# Shaping an antibody interface against a DUF3253 protein

The target is a DUF3253 domain-containing protein from Methylovirgula sp. 4M-Z18: MDDILIAMCADVGAEKTIDPIAAAKAAGEARGGDELAWRSLLTEVRQTAVGLARQGKLVIYRKGKPADPDDFRGVYRIGLPRSE

The starting binder is an antibody Fv, made of VH and VL: VH: DVQLQESGPSLVKPSQTLSLTCSVTGDSISNSVWSWIRKFPGNRLEYMGYVLGKGTAVYNPSLKSRISITRDTSKNQYYLDLNSVTTEDTATYYCANIAKGYWGQGTLVTVSA VL: DIVLTQSPATLSVTPGNSVSLSCRASQSVSGYLHWYQQKSHESPRLLIKATSQRMSGIPSRFSGSGSGTDFTLSINSVETEDFGMYFCQQLYSFPFTFGGGTKLEIK

This is the structural model for those sequences.
Amino acid sequence: MDDILIAMCADVGAEKTIDPIAAAKAAGEARGGDELAWRSLLTEVRQTAVGLARQGKLVIYRKGKPADPDDFRGVYRIGLPRSE
Amino acid sequence: DVQLQESGPSLVKPSQTLSLTCSVTGDSISNSVWSWIRKFPGNRLEYMGYVLGKGTAVYNPSLKSRISITRDTSKNQYYLDLNSVTTEDTATYYCANIAKGYWGQGTLVTVSA
Amino acid sequence: DIVLTQSPATLSVTPGNSVSLSCRASQSVSGYLHWYQQKSHESPRLLIKATSQRMSGIPSRFSGSGSGTDFTLSINSVETEDFGMYFCQQLYSFPFTFGGGTKLEIK
Repeated sequence: MDDILIAMCADVGAEKTIDPIAAAKAAGEARGGDELAWRSLLTEVRQTAVGLARQGKLVIYRKGKPADPDDFRGVYRIGLPRSE
Repeated sequence: DVQLQESGPSLVKPSQTLSLTCSVTGDSISNSVWSWIRKFPGNRLEYMGYVLGKGTAVYNPSLKSRISITRDTSKNQYYLDLNSVTTEDTATYYCANIAKGYWGQGTLVTVSA
Repeated sequence: DIVLTQSPATLSVTPGNSVSLSCRASQSVSGYLHWYQQKSHESPRLLIKATSQRMSGIPSRFSGSGSGTDFTLSINSVETEDFGMYFCQQLYSFPFTFGGGTKLEIK
């Protein structure tokens, strides 16, 4: 899970972010799952993104701004850390 | 009918780059997950990495920064580049789509001086 | 990396008898385990996906079971065409590692 999140974020670049649903779909297909497998992966995506954000490897974004990985709710996106 | 076919050199010298092409017919590579897998002498299989139809690639850490997997949707092909090869890279190389159960026939690549 | 240990390494069987092949993971793979058959000079053939889901065109004498770390491929009434190598693969945690294989051969 860590590796696909990092790779997808790197691919879109630091000025863009990825949708957790898109990450779950990619991970589910890589695991050989059917088209519905991604729904069961959303919790794992969130937990992985939080873990990577705590390590400073990725950032949780809400409405285009960094969010606290330990205290956020609702719709979120995942991206690379930005210089500033 | 979906077919995957590996192509490239069968002999590569140490320190050179091993470059392979997977040609896909009967399905589009623009979606799904497209993999490279190799089988060493002695029947050991290694998952090398994959590329998504949208171009994002994920690599086995055991290959460090030596590996690159890319694709060209206009040619319906995806590619393996493995840099700085040694004799330990001698293997049969397969392209595959694991989720759909498609495998190429495999191509033996020998790394020898 | 998740290590998959297949046993036995070689299994000799008389056609008509039934066999079970073992795959044990070093940690839970949550049912993300595939079984492959590979005959001499052929590509791997996916038999069973996700522990127990037999692929289309695979004979009903093949079945998969297990959970967590312990998985089994069963072949009821082995036929001569079933001889070859069998591999398990986990697809839970990347890299998606393979077992060392079990060779099924005629007794």

Numbering runs sequentially along each chain and follows no antibody scheme. Every structure and binding outcome here comes from prediction, and none from measurement.

The site is mostly helical. In the starting model, VH covers a largely nonpolar patch of target I4, A7, M8, A26 and A30, with acidic D3, D11 and E29 alongside. VL gathers around target R31 and the loop that follows at G32. Each candidate is built on, and compared with, the parent sequence, meaning the best design so far.

## The helical patch and the CDR loops around it

Should we expect VH Y50R to leave binding intact, or change it?

Prediction: Change it, and much for the worse. In the parent, this CDR-H2 tyrosine rests against target I4 and A30. With arginine, the model finds no reliable way to seat the antibody, so there are no new contacts to read. A likely reason is that these nonpolar neighbors offer nothing to offset a buried charge. We keep the tyrosine.

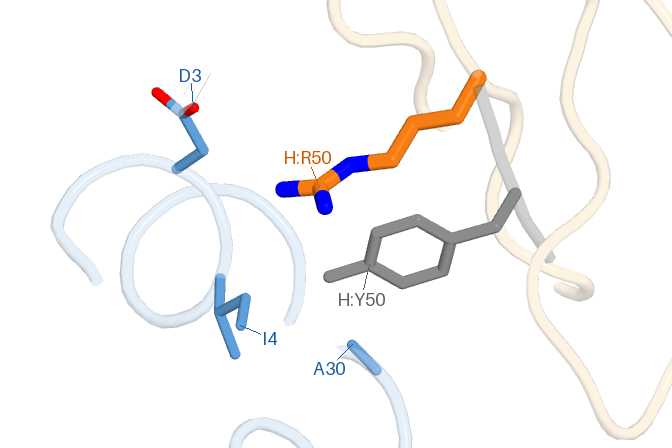
VH Y50R beside target D3, I4 and A30, with the old side chain in gray, the new one in orange and target residues in blue. In every panel, a dashed line is a polar contact in that particular model; some don't hold up in repeat predictions, and the text doesn't count them.

Would VL Y32W/F96Y be a gain or a loss for binding?

Prediction: A gain. VL Y32, in CDR-L1, lies against target R31, and tryptophan keeps that contact while reaching G33 as well. In CDR-L3, VL Y96 meets target A30 just as phenylalanine does. A broad indole suits both the flat end of an arginine and the exposed backbone of a glycine, though this pair cannot tell us how to divide the credit. Both mutations enter the parent sequence.

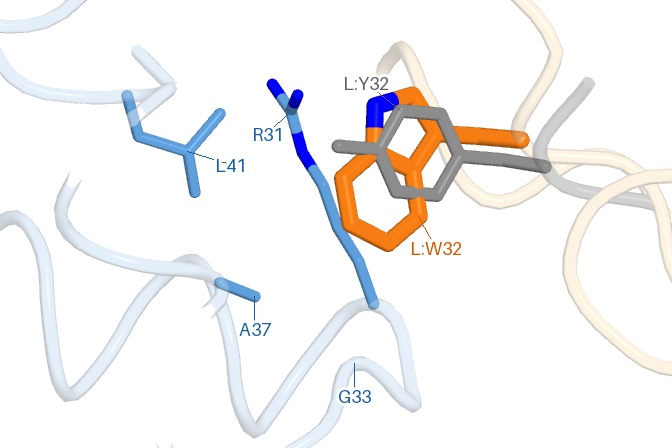
VL Y32W with target R31, G33, A37 and L41.

Would VH L52W/VL L91E be preferred over the parent sequence?

Prediction: No, the parent is expected to bind far better. VH L52 touches target A26, while VL L91 lies along target R31 and hydrogen-bonds to it through its own backbone. The candidate has no dependable docked arrangement. Tryptophan may be too bulky, or glutamate may be costly to bury even near an arginine; we cannot separate the two.

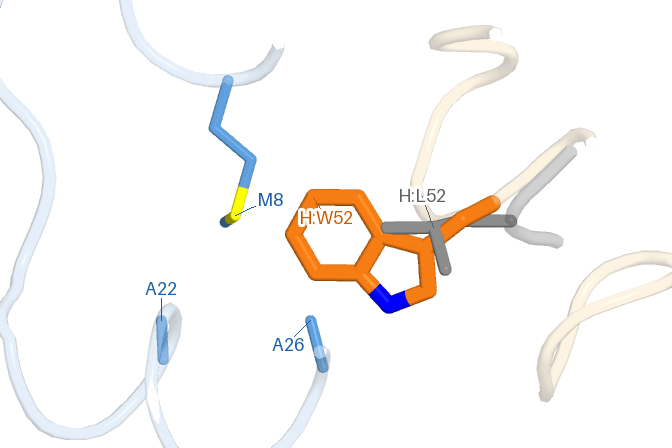
VH L52W with target M8, A22 and A26, the variant superposed on the parent's pose.

Where does VL Y96W land relative to the parent?

Prediction: On par. The tyrosine contacts target A30, and the larger tryptophan adds R31. Meanwhile VL Y92 stops packing against R31, so one contact may simply be traded for another. VL Y96 stays.

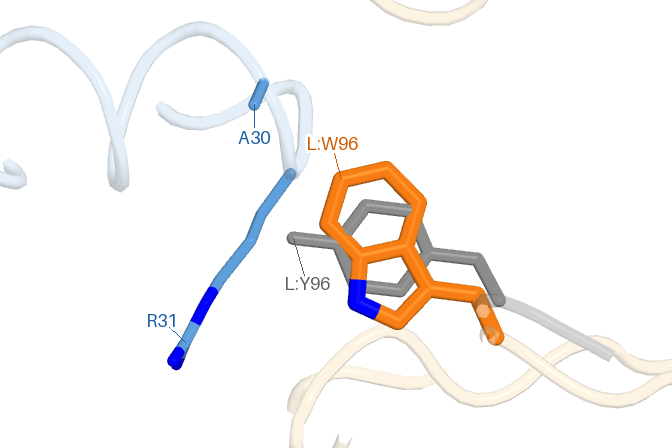
VL Y96W with target A30 and R31.

Does VH A99H/VL L91W strengthen the antibody's hold?

Prediction: No, it becomes much weaker. In CDR-H3, VH A99 touches target G32; histidine also reaches R31 and hydrogen-bonds to the backbone of A30. But VL W91 only grazes R31, losing the leucine's packing and backbone hydrogen bond.

The losses spread: VL W32 leaves target G33, VL K49 loses its bond to the G32 backbone, and VL Y92 loses its backbone bond to R31. Two enlarged side chains plausibly crowd this corner, and a new hydrogen bond does not compensate.

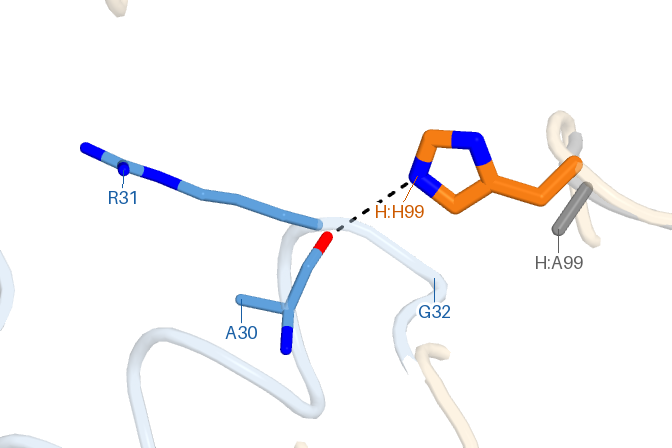
VH A99H with target A30, R31 and G32, the old binder superposed on the new pose.

## The heavy-chain loops

Is VH S32A an improvement over the parent?

Prediction: No, it is about equal. This CDR-H1 serine hydrogen-bonds to target E29, which alanine, lacking the hydroxyl, hardly touches. The backbone of neighboring VH V33 picks up a bond to E29, perhaps making up the difference. The parent keeps its serine.

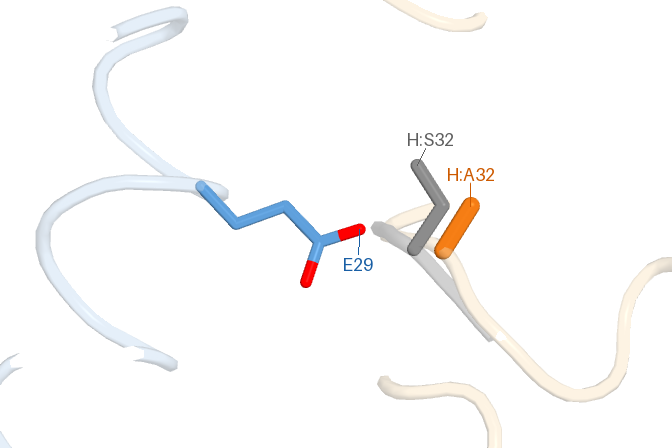
VH S32A beside target E29.

Should we expect VH L52F/A99G to change binding?

Prediction: Yes, for the better. Where leucine meets target A26, phenylalanine spans both A26 and M8, and methionine is a good partner for an aromatic ring. Glycine at VH 99 retains only a faint contact with target G32, and VH V58 lets go of target I4. Better coverage of the nonpolar patch is an attractive explanation, but the extra room or flexibility of glycine could matter too. We carry both mutations forward.

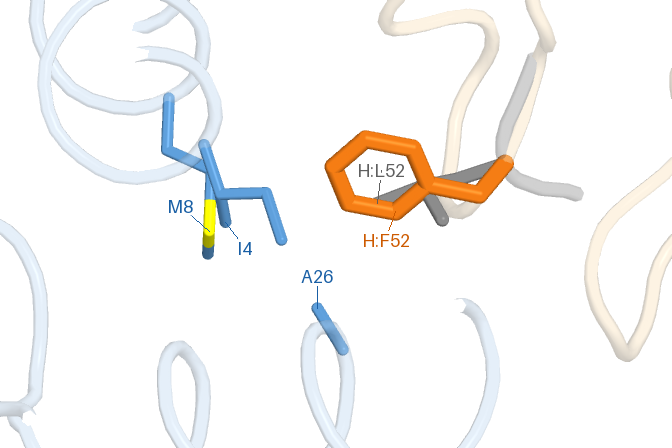
VH L52F with target I4, M8 and A26.

Would VH Y50I/A57G be a gain or a loss?

Prediction: Neither one. Isoleucine scarcely reaches target A30, against which the tyrosine packs, and VH 57 only brushes target A7 as either alanine or glycine. The neighbors adjust: VH F52 swaps target M8 for A30, and VH V58 regains I4. Recall the arginine at VH 50. Together, these results suggest that nonpolar character matters more here than the ring itself. The parent is unchanged.

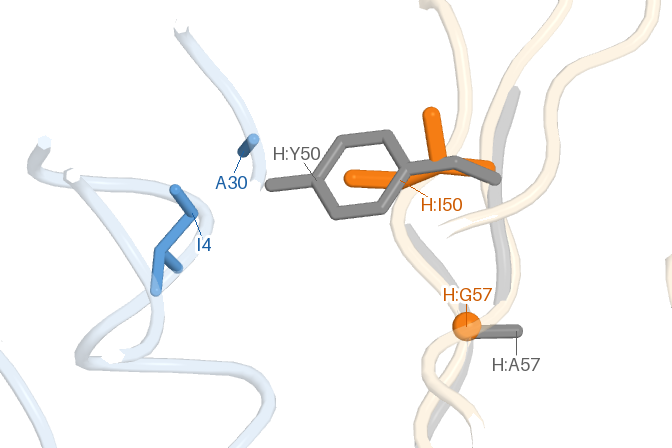
VH Y50I/A57G with target I4 and A30.

## The light chain around target R31

Would VL W32Q/H34Y be preferred over the parent?

Prediction: No, the parent is strongly favored. Glutamine keeps the tryptophan's contact with target R31 but misses G33. Tyrosine at VL 34 hydrogen-bonds to the R31 backbone, as histidine does. Elsewhere, VL Y96 gains a bond to target D3, but both it and VH Y50 come off A30, and VL Y92 no longer packs against R31. The hydrogen bonds apparently cannot replace that close fit, whichever mutation disturbs it.

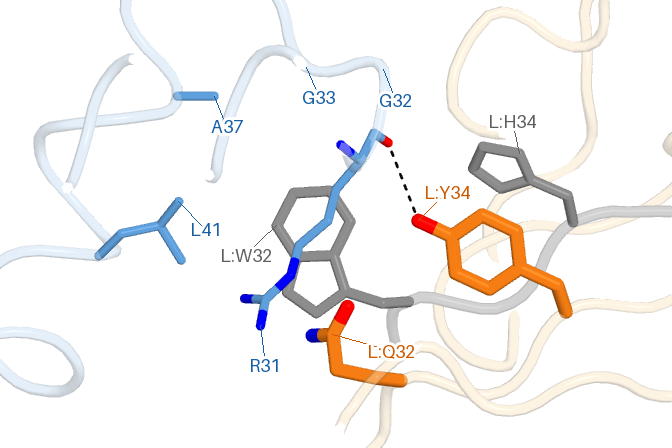
VL W32Q/H34Y with target R31, G32, G33, A37 and L41.

Where does VL K49H/Y92E land relative to the parent?

Prediction: Below it. At framework position VL 49, histidine preserves the lysine's hydrogen bond to the target G32 backbone. In CDR-L3, VL E92 keeps the backbone bond to target R31 and replaces the tyrosine's packing with a salt bridge. That sounds appealing, but the new carboxylate also sits near target E44. Repulsion and lost aromatic contact may outweigh the bridge, although the histidine could contribute too.

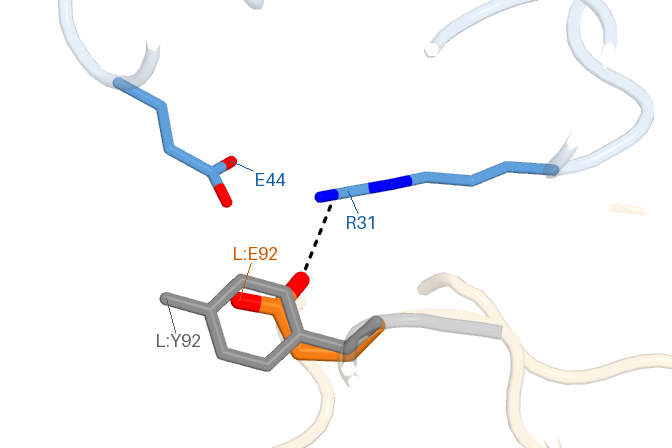
VL Y92E with target R31 and E44.

Does VL W32F strengthen the hold on the target?

Prediction: No, it weakens it. Phenylalanine still lies against target R31 but falls short of G33. VL H34 also loses its bond to the R31 backbone, and VL Y92 its packing on R31. This single mutation isolates the position: being aromatic is not enough, and the larger indole seems to support its neighbors' contacts as well as its own. We keep the tryptophan.

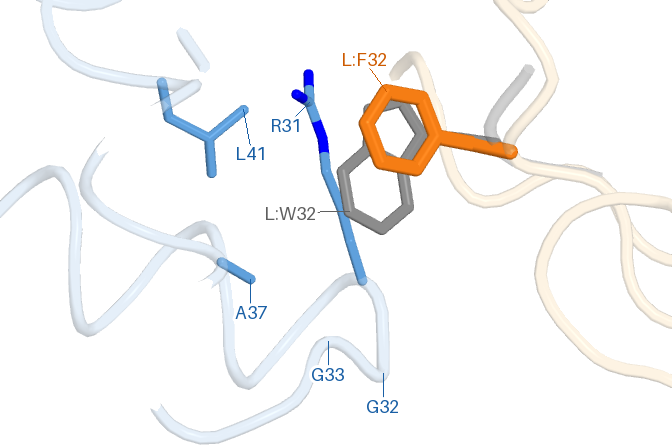
VL W32F with target R31, G32, G33, A37 and L41.

## The rim of the interface

Is VL F94G an improvement over the parent?

Prediction: Yes, an improvement. This CDR-L3 phenylalanine presses against target D3, whereas glycine makes only glancing contact. No new interaction accounts for the gain. Perhaps a greasy ring is a poor neighbor for a carboxylate that prefers water, or glycine lets the loop relax. VL G94 joins the parent sequence.

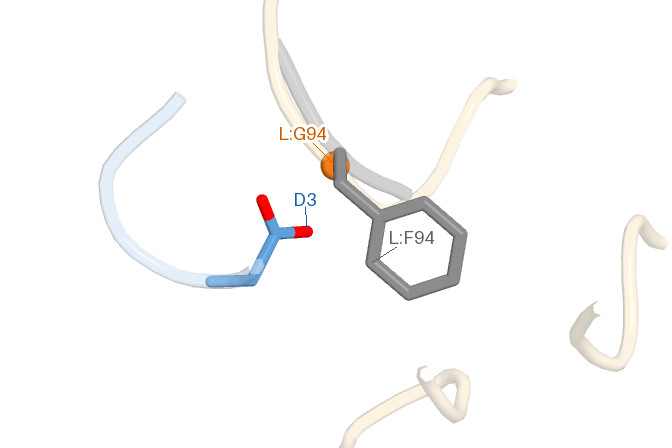
VL F94G beside target D3.

Should we expect VH K54E to leave binding intact?

Prediction: Yes, essentially intact. Neither lysine nor glutamate at this CDR-H2 position makes a lasting contact with the target. Even a charge reversal appears to matter little away from the surface. The lysine stays.

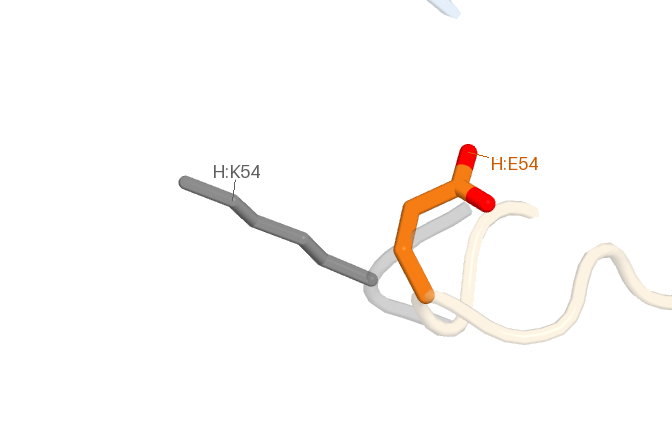
VH K54E, with no target residue near enough to be drawn.

Would VL S93N be a gain or a loss?

Prediction: Neither one. The CDR-L3 serine has no stable partner on the target, and asparagine merely skims M1. So light a touch on the end of a chain probably offers little, and we keep the serine.

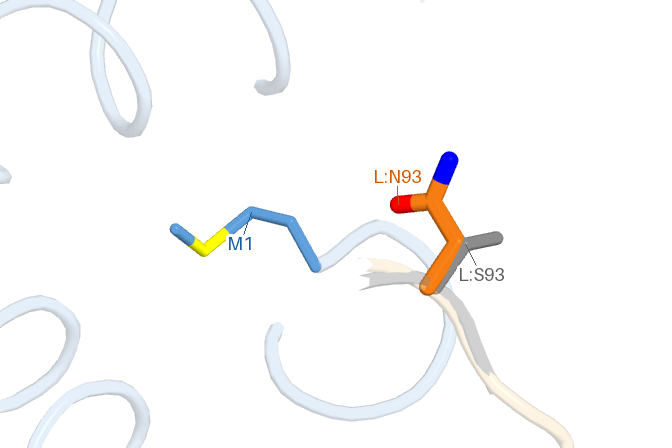
VL S93N beside target M1.

## CDR-L3, CDR-L1 and CDR-H2

Would VL L91I/Y92F be preferred over the parent?

Prediction: No, the parent should bind far better. Isoleucine retains the leucine's packing and backbone bond to target R31. VL F92 keeps its own backbone bond to R31 and its contact with target E44, but loses the tyrosine's packing on R31. Beyond them, VL W32 slips off target G33 and VL H34 loses its bond to the R31 backbone. Moving a branch and removing a hydroxyl look conservative, yet this cluster seems to depend on exact shape. We cannot say which change costs more.

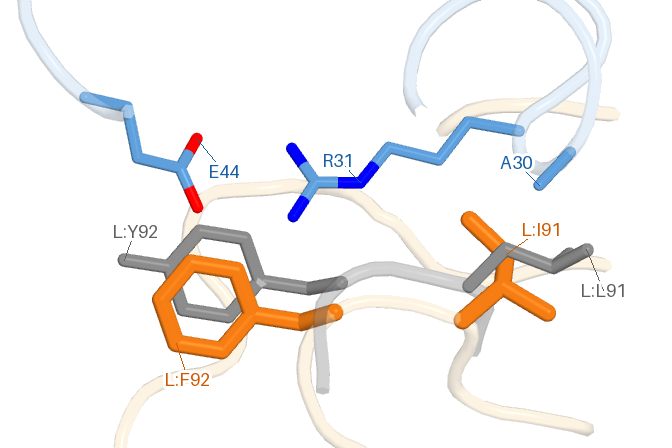
VL L91I/Y92F with target A30, R31 and E44.

Where does VH T56H/VL W32V land relative to the parent?

Prediction: Far below it. In CDR-H2, histidine keeps the threonine's contact and hydrogen bond with target D11 while exchanging A7 for M8, and VH F52 gains target I4. On the other side, VL W32 now covers target R31, G33 and L41 in the parent, but valine reaches only R31. VL L91 loses its backbone bond to R31, and VL Y92 leaves target E44. Given the result with phenylalanine, losing the indole is the likelier cause, though the histidine is never tested alone.

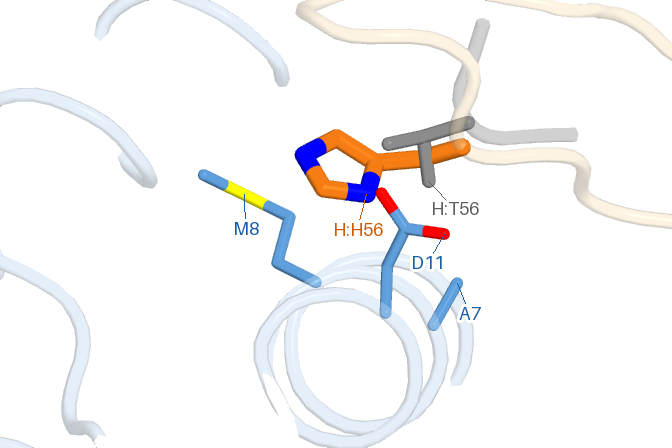
VH T56H with target A7, M8 and D11.

Does VH F52N/VL G94R strengthen the antibody's hold?

Prediction: No, it weakens it greatly. VH F52 bridges target M8 and A26, while the small, polar asparagine makes no consistent contact. VL R94 packs against target D3 and forms a salt bridge where glycine scarcely touches. The bridge does not rescue the pair. Uncovering the nonpolar patch probably hurts, and restoring bulk at VL 94 may as well.

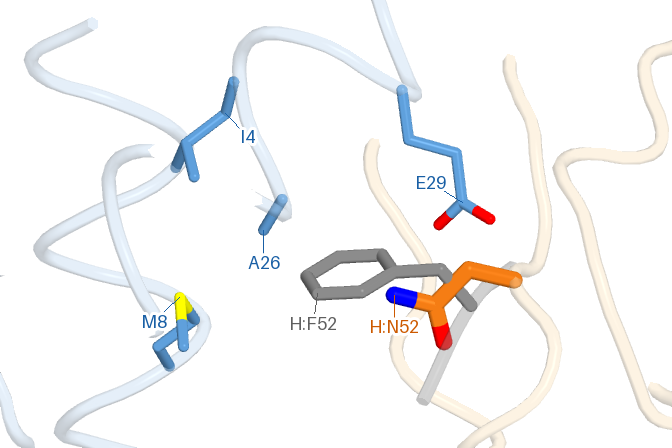
VH F52N with target I4, M8, A26 and E29.

## The resulting interface

The best design carries VH L52F/A99G and VL Y32W/F94G/F96Y. Its interface is modelled with confidence, and it is predicted to bind far better than the starting antibody.

Its sequence is: VH: DVQLQESGPSLVKPSQTLSLTCSVTGDSISNSVWSWIRKFPGNRLEYMGYVFGKGTAVYNPSLKSRISITRDTSKNQYYLDLNSVTTEDTATYYCANIGKGYWGQGTLVTVSA VL: DIVLTQSPATLSVTPGNSVSLSCRASQSVSGWLHWYQQKSHESPRLLIKATSQRMSGIPSRFSGSGSGTDFTLSINSVETEDFGMYFCQQLYSGPYTFGGGTKLEIK

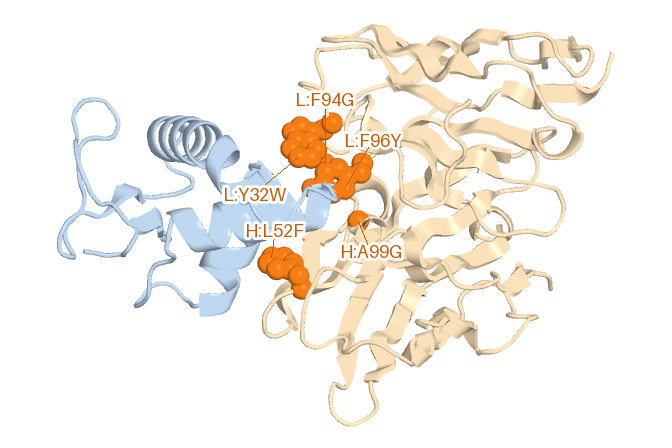
The whole final complex, with the target in pale blue, the binder in pale orange and side chains that differ from the start as orange spheres.

So what does this target want? Around target R31, the predictions favor a close-fitting set of side chains: tryptophan at VL 32, extending to target G33 and L41, with leucine at VL 91 and tyrosine at VL 92. The backbones of those last two hydrogen-bond to R31, while VL H34 and K49 bond to the target backbone at R31 and G32. The tryptophan has direct support from a single mutation; the evidence for its neighbors comes from pairs.

Over the helices, the predictions favor nonpolar cover: phenylalanine at VH 52 across target M8 and A26, and tyrosine or possibly isoleucine at VH 50 near A30. VH V33, T56 and V58 complete this face, with the threonine bonding to target D11. Tyrosine or tryptophan serves at VL 96. Glycine is favored at VL 94 beside target D3, and is retained at VH 99 as part of a successful pair. VH 32, VH 54 and VL 93 tolerate the changes tried.

The predictions argue against arginine at VH 50, smaller side chains at VL 32, added bulk around VH 99 and VL 91, and an acid beside target E44. Neither candidate that gains a salt bridge comes out ahead, so the models favor preserving the packing over pairing every charge on the target.